Mutations in a minibinder against Panacagrimonas dihydrofolate reductase

The binder covered a pocket in dihydrofolate reductase from Panacagrimonas, lined by hydrophobic strand residues and rimmed by helices and glycine-rich loops. Its first helix reached into the pocket, while its second lay against the rim. All structures and binding effects here were computed predictions, with no experimental measurements behind them.

Target sequence: MKVTLQLATSLDGYIARPDGGFDWCFTDQDYGQGAFFASVDSVIMGRHSYELTRKMGEHLDPAKRYYVLSRRGMRADGENVFPFSGDVADLRLRMVEDGMKHAWLFGGAEVCGQFAQEGLIDECMIAVHPLALGGGVPLFRGLLRDLRMKLLNSRTYSTGLVMLHYQVLNQV

Starting binder, 78 residues: GRRRSDDDDDEEDALADLSQGAQFFLWLMWHRLKNSGLPSADDDDMSDDEKAKLKALFSAFYKEVQEVIREFLEEERR

Structure prediction before any mutation:
Amino acid sequence: MKVTLQLATSLDGYIARPDGGFDWCFTDQDYGQGAFFASVDSVIMGRHSYELTRKMGEHLDPAKRYYVLSRRGMRADGENVFPFSGDVADLRLRMVEDGMKHAWLFGGAEVCGQFAQEGLIDECMIAVHPLALGGGVPLFRGLLRDLRMKLLNSRTYSTGLVMLHYQVLNQV
Amino acid sequence: GRRRSDDDDDEEDALADLSQGAQFFLWLMWHRLKNSGLPSADDDDMSDDEKAKLKALFSAFYKEVQEVIREFLEEERR
């Protein structure tokens, strides 16, 4: 199973303003995001991301599985929503047993940090926007060691957005 | 030792989680629009009028999402 961390950042590595503002994210075109979403069969998300999706829209894509990390018990609110409380390595094993092939990882700095620490992120796809925020919500927080990467591909857009696709070099 | 401001760390974790969720919503919105009647949903095939309508839709959506995030963070501060 491949796990891909995919999201947008500023040039200086923030995913949002200090108040959560994301108005700087381009919305003028797709930037390959539809093709990426079509390529995943599952999504790994944190509890707050899940709760936000519910408040904004109650319909998740029924063709995908949504694995929601929560320390508290939460009810499954659909046949394709799977709450999970436990180590992220065990979640990955569960997803492999469930037949998942490609997971989109997003879900808070804690979730992403846990996946990174366990060597469970296979690829990063980062849409780097042409601005520096100078502060805000960092993409990675609290890494205990460097994530080393090999560039697989890059694509530039006329807006100044650069899509960077990296393989994460996980060591045993 | 444990940090003195554990509530601040919880708020930062929630904000990071919510911020990634907000990007997911932007993505989901675009995906739905691409599949709903835009036969070639890349930037070269859309008219200026279609681009303006999408921009207005995303602007309204951004404001709504930002307000929900603000409410979540205020609840976490209590």

Each trial was compared with the reference, the best design up to that point. Residues belong to the binder unless assigned to the target.

1. A16G and F25L changed the first helix, where A16 had touched target G108 and A109, and F25 target L52 and T53. The calculation favored the pair, which became the reference. G16 made little contact, while L25 kept the old partners and added target M56 and E58. Leucine may have fitted this rim better, though its contribution was not isolated.

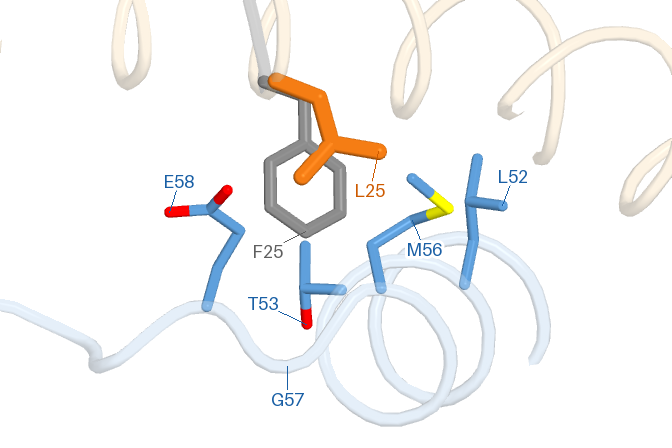
F25L beside target L52, T53, M56 and E58, with the old side chain gray, the new one orange and target residues blue. Dashes in these pictures mark polar contacts in a single prediction; some don't hold up in repeat predictions, and the text doesn't count them.

2. A22G, V65L, Q66M and E76M came together. A22 had touched target F22, and V65 target F22, L52 and M56; Q66 and E76 had hydrogen-bonded to target D19 and H48, respectively. This design outperformed in silico and was carried forward. On the second helix, L65 retained target F22 and M56, and M66 lay against target G20, G21 and F22, while G22 and M76 hardly engaged. Nonpolar coverage of the loop plausibly outweighed the lost hydrogen bonds.

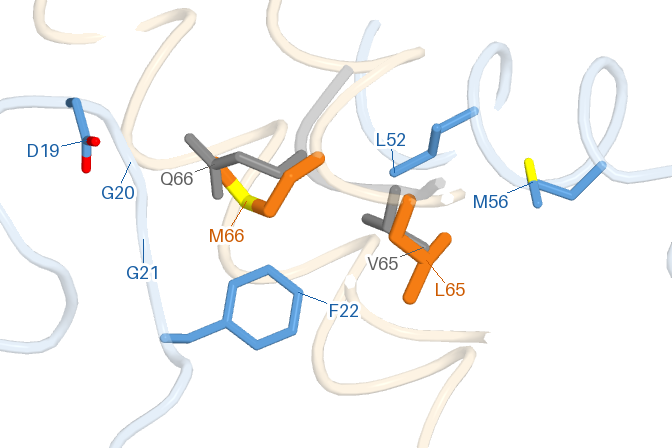
Q66M and V65L near target D19, G20, G21, F22 and M56.

3. D7V altered a loop residue with no steady contact, and Q20E one nestled against target L7, I15, F106 and G107. The calculation was indifferent, so the reference stood. E20 hydrogen-bonded to the backbone of target G107 and G108, perhaps just repaying the cost of burying a charge.

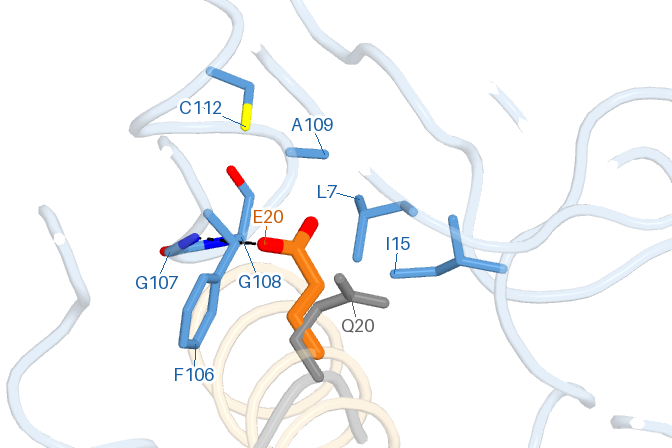
Q20E among target L7, I15, F106, G107 and G108.

4. D6V replaced another loop residue without a steady partner, and L25Q the leucine against target L52, T53, M56 and E58. The design performed about equally in silico and was not kept. Q25 gave up target L52 but hydrogen-bonded to target T53, apparently an even exchange.

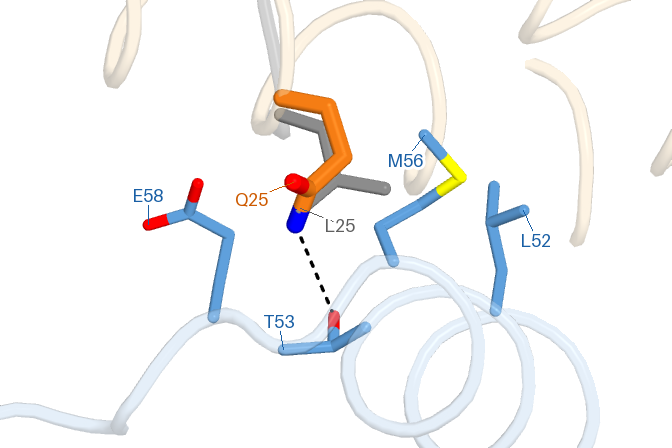
L25Q beside target L52, T53, M56 and E58.

5. E12Q, A14L, G16V and L26N all fell in the first helix. E12 had formed a salt bridge with target R141, A14 had touched target H48, G16 had grazed target I15, G108 and V137, and L26 had met target F22. The set was strongly disfavored by the calculation. The salt bridge vanished, N26 left target F22, and the binder shifted, with V16 against target A109 and R141. Crowding by valine was one possible cause among several.

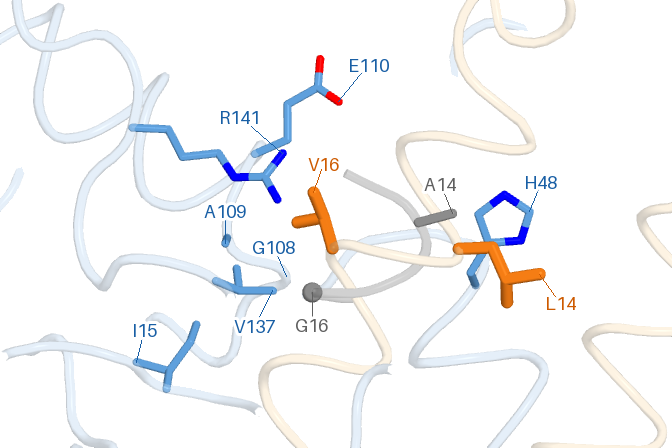
G16V and A14L near target H48, G108, A109 and R141.

6. Q20R and L25K introduced positive charges, one in the pocket by target L7, I15 and F106, the other on the rim by target L52 and M56. The pair underperformed badly in silico. R20 hydrogen-bonded to the backbone of target Q6 and F106, and K25 paired with target E58. These gains probably could not repay placing long, charged side chains against hydrophobic surface.

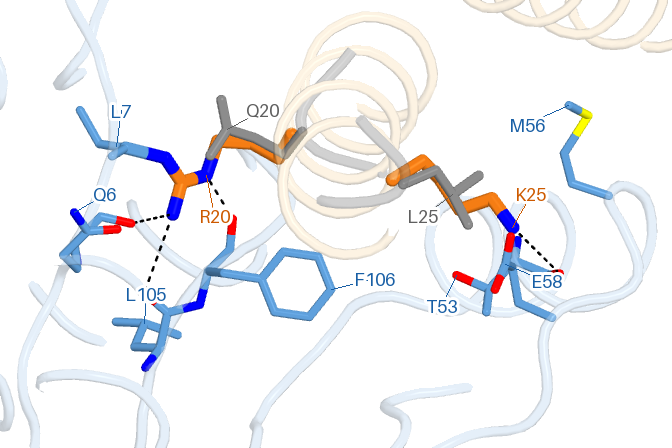
Q20R and L25K with target Q6, L7, M56, E58 and F106.

7. L18M, F24L, F58Y and M66R were combined. L18 had touched target H48; F24, target T53, L60, W104 and F106; F58, target T27; and M66, target G20 to F22. The calculation disfavored the combination. M18 and Y58 kept their partners, but L24 reached only target W104 and F106, and R66 traded packing for polar bonds to target D19 and G20. Either loss of packing could have been responsible.

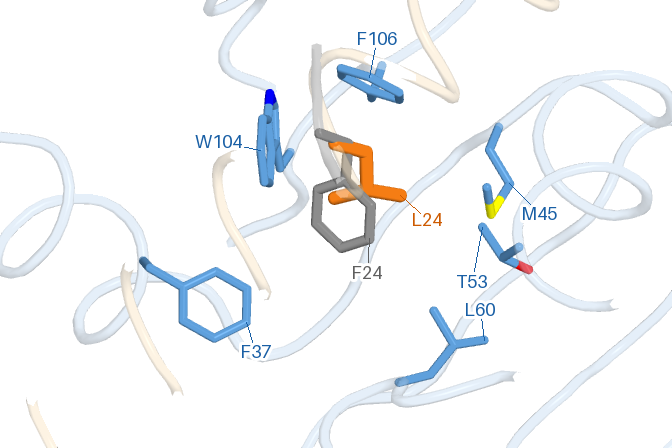
F24L among target T53, L60, W104 and F106.

8. D8T changed a loop residue that grazed target H48, and F72A removed a ring resting on target E51 and L52. Performance in silico was essentially level, and the reference remained. T8 stayed marginal and A72 only brushed target K55, suggesting that the ring had contributed little.

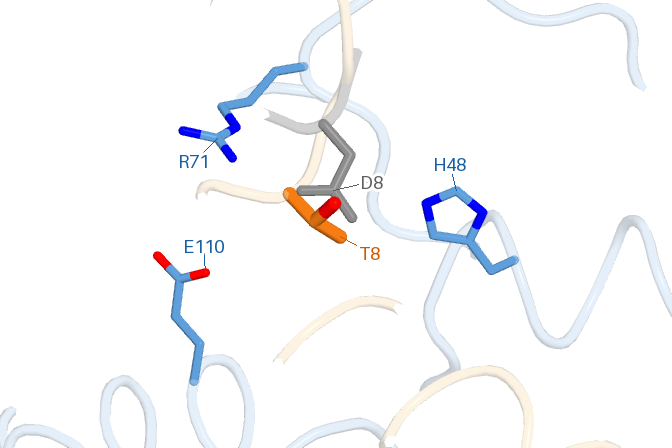
D8T near target H48, R71 and E110.

9. G21M added a side chain where only the backbone had bonded to target S49, and W30R replaced a ring lying on target Q29 and D30. Favored by the calculation, this design became the reference. M21 nestled among target M45, S49, L52, T53 and F106, while R30 hydrogen-bonded to the backbone of target T27 and D28. Filling a largely hydrophobic space likely helped, although the two mutations were not separated.

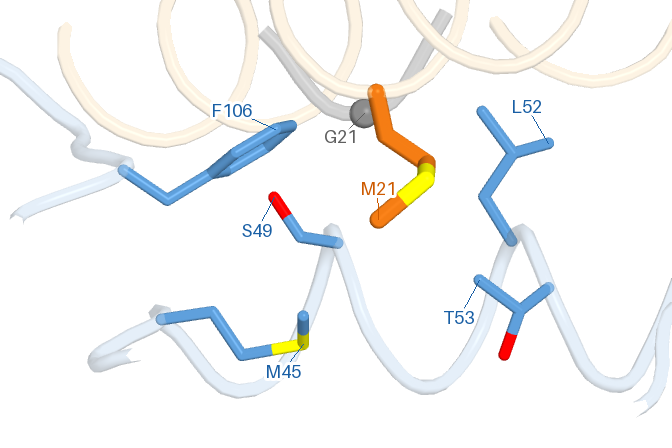
G21M among target M45, S49, L52, T53 and F106.

10. E12D shortened the partner of target R141, and F24E replaced the ring against target F37, W104 and F106. The design underperformed by a wide margin in silico. D12 lost the salt bridge, and E24 lost target F37 while setting a carboxylate against the other rings. Both changes were plausibly costly.

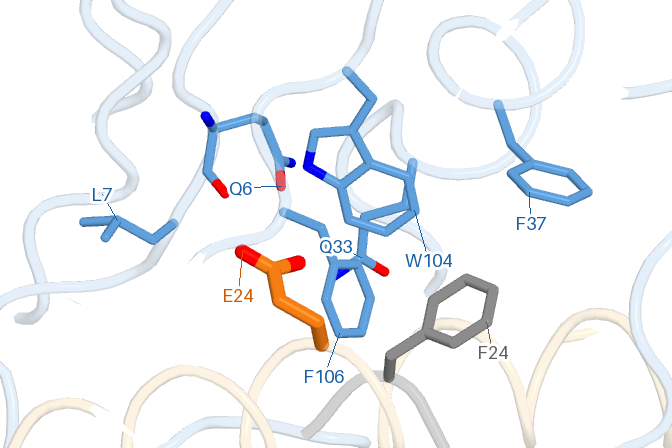
F24E beside target F37, W104 and F106.

11. L15F and L26I exchanged hydrophobic residues that had touched target D19 and G20, and target F22, respectively. The calculation strongly disfavored them. Both retained their partners, and I26 added target T27, although D13 lost its hydrogen bonds to target A109 and E110. The contacts did not readily explain so large a drop.

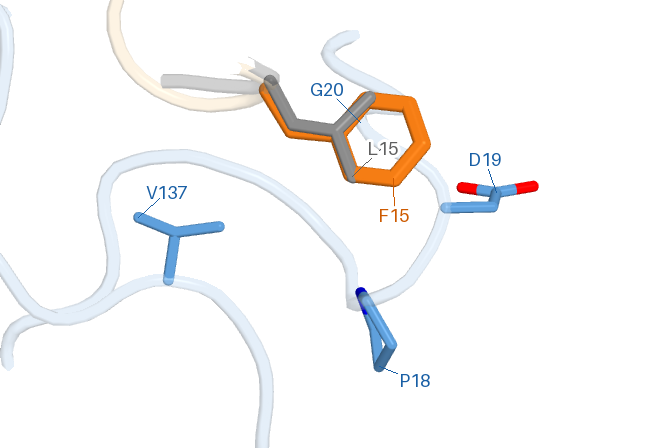
L15F near target P18, D19, G20 and V137.

12. L15P altered the same contact with target D19 and G20, and L65R the leucine covering target F22, L52 and M56. The pair fared far worse in silico, with no reliable binding arrangement predicted. Proline may have disrupted the first helix, and arginine probably suited the nonpolar patch poorly.

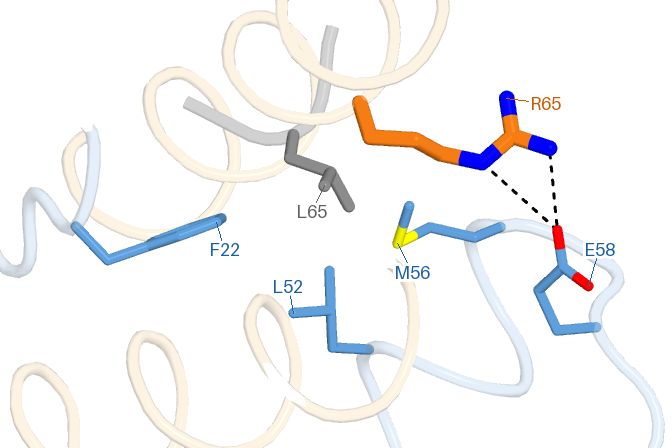
L65R near target F22, L52 and M56.

13. D17E lengthened a residue hydrogen-bonded to target H48 and S49, and F24Y added a hydroxyl to the ring against target F37, W104 and F106. The calculation showed no real preference, and neither was adopted here. E17 gained a hydrogen bond to the target H48 side chain but loosened its hold on target S49. Y24 preserved the aromatic contacts, consistent with a ring being what mattered.

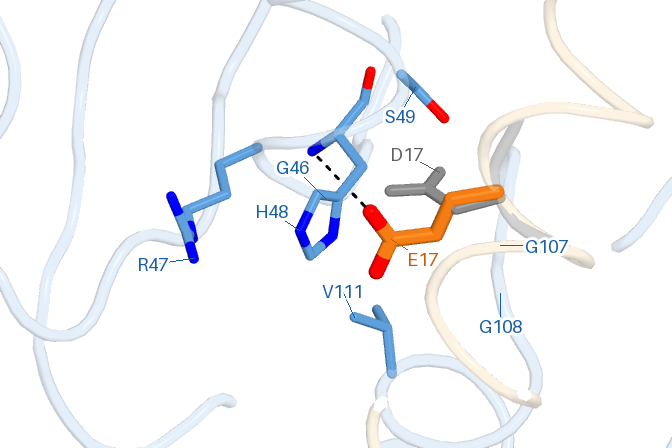
D17E beside target G46, H48 and S49.

14. S19A changed a residue that only skimmed target I15, A16, G20 and F22, and Q20D shortened the one against target L7 and F106. The pair underperformed in silico, although both kept the same neighbors. Aspartate may have buried its charge without glutamate's reach to the target backbone, but the contacts left the cause uncertain.

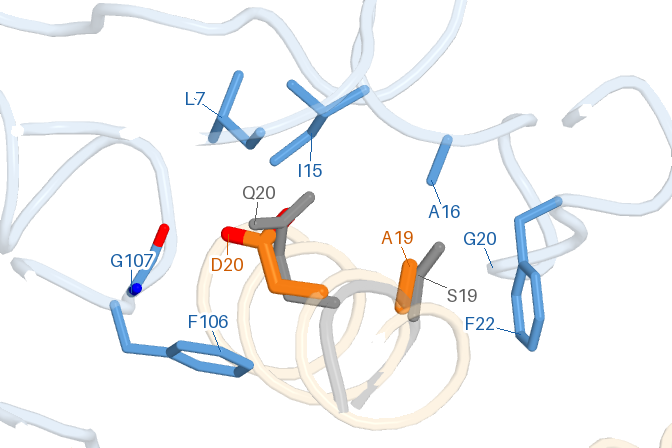
Q20D and S19A near target L7, I15, F22 and F106.

15. S19P, Q23R, L25A and Y62R were applied together. S19 had made only light contact, Q23 had touched target F22 and C25, L25 target L52, M56 and E58, and Y62 had packed and hydrogen-bonded against target F22 and D23. The set was heavily disfavored by the calculation, which could not place the binder with confidence. A helical proline and lost packing were both plausible causes.

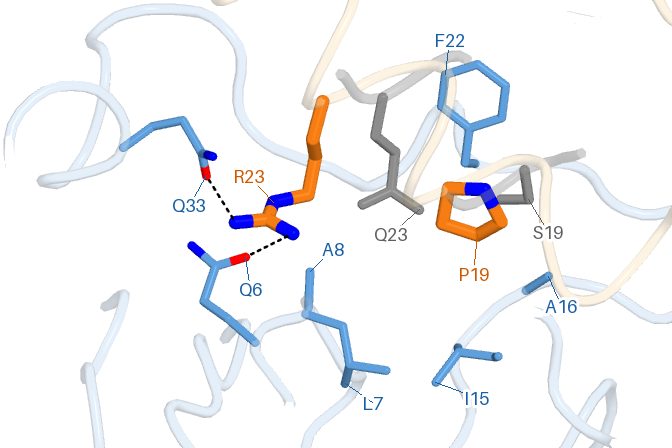
Q23R and S19P near target A8, I15, A16 and F22.

16. F24S and L65R replaced the residues against target F37, W104 and F106, and target F22, L52 and M56, respectively. They came with D42S and E71R, at positions that had just grazed target D28 and Q29, and target K55. The design underperformed severely in silico and yielded no dependable model of the complex. Removing hydrophobic contacts from both helices was the likeliest reason.

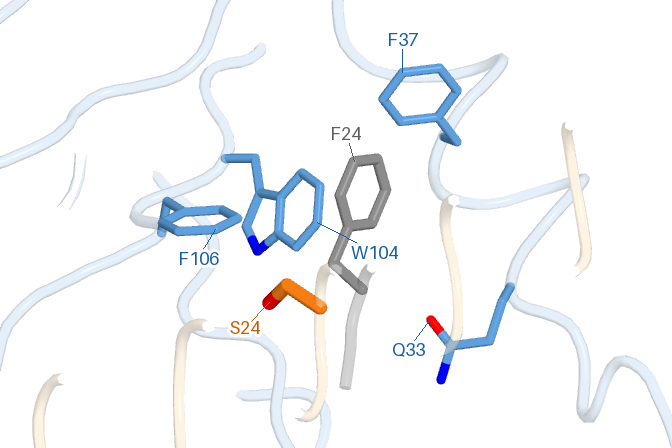
F24S near target F37, W104 and F106.

17. D17E, at the contact with target H48 and S49, was now paired with Q23K, where glutamine had touched target F22 and C25. The pair outperformed the reference in silico and was kept. E17 again bonded to target H48, while K23 retained the old contacts and hydrogen-bonded to the backbone of target A8 and I15. Since D17E had brought no gain alongside F24Y, lysine's bonds to backbone carbonyls were the likelier benefit, though Q23K was never tried alone.

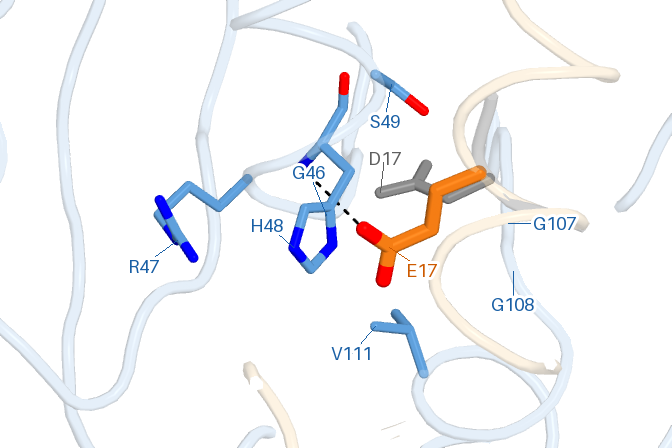
D17E with target G46, H48, S49 and G107.

The last reference was the best design overall, and the calculation favored it far above the start. It carried A16G, D17E, G21M, A22G, Q23K, F25L, W30R, V65L, Q66M and E76M, and its interface was predicted with confidence.

Final binder: GRRRSDDDDDEEDALGELSQMGKFLLWLMRHRLKNSGLPSADDDDMSDDEKAKLKALFSAFYKELMEVIREFLEEMRR

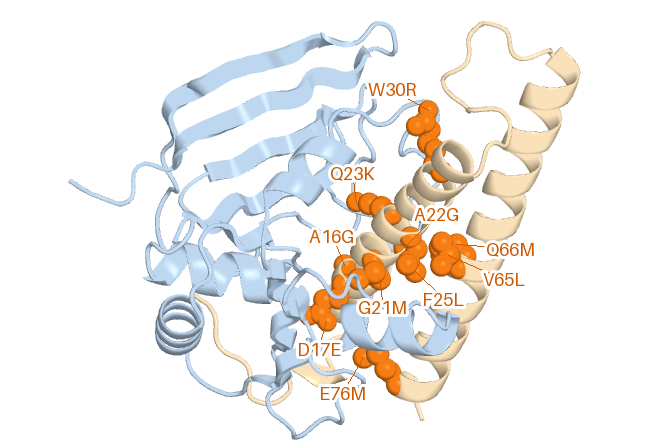
The final complex, with the target pale blue, the binder pale orange and side chains that differ from the start as orange spheres.

Against this target, the predictions favored a hydrophobic core on the first helix: methionine at binder position 21, an aromatic ring at 24 against target F37, W104 and F106, and leucine at 25, where glutamine was tolerated. On the second helix, they favored L65 and M66 over target F22 and its neighbors. The preferred polar residues were glutamate at 12 for target R141, an acid at 17 for target H48 and S49, glutamine or glutamate at 20, and lysine at 23 and arginine at 30 for the target backbone. Positions 6, 7, 8 and 72 appeared permissive.

The predictions argued against proline in the first helix, small or charged residues at 24, arginine at 20 or 65, aspartate at 20, and disturbing E12, L15, G16 or L26. Because every trial combined mutations, these preferences remained inferences about individual positions.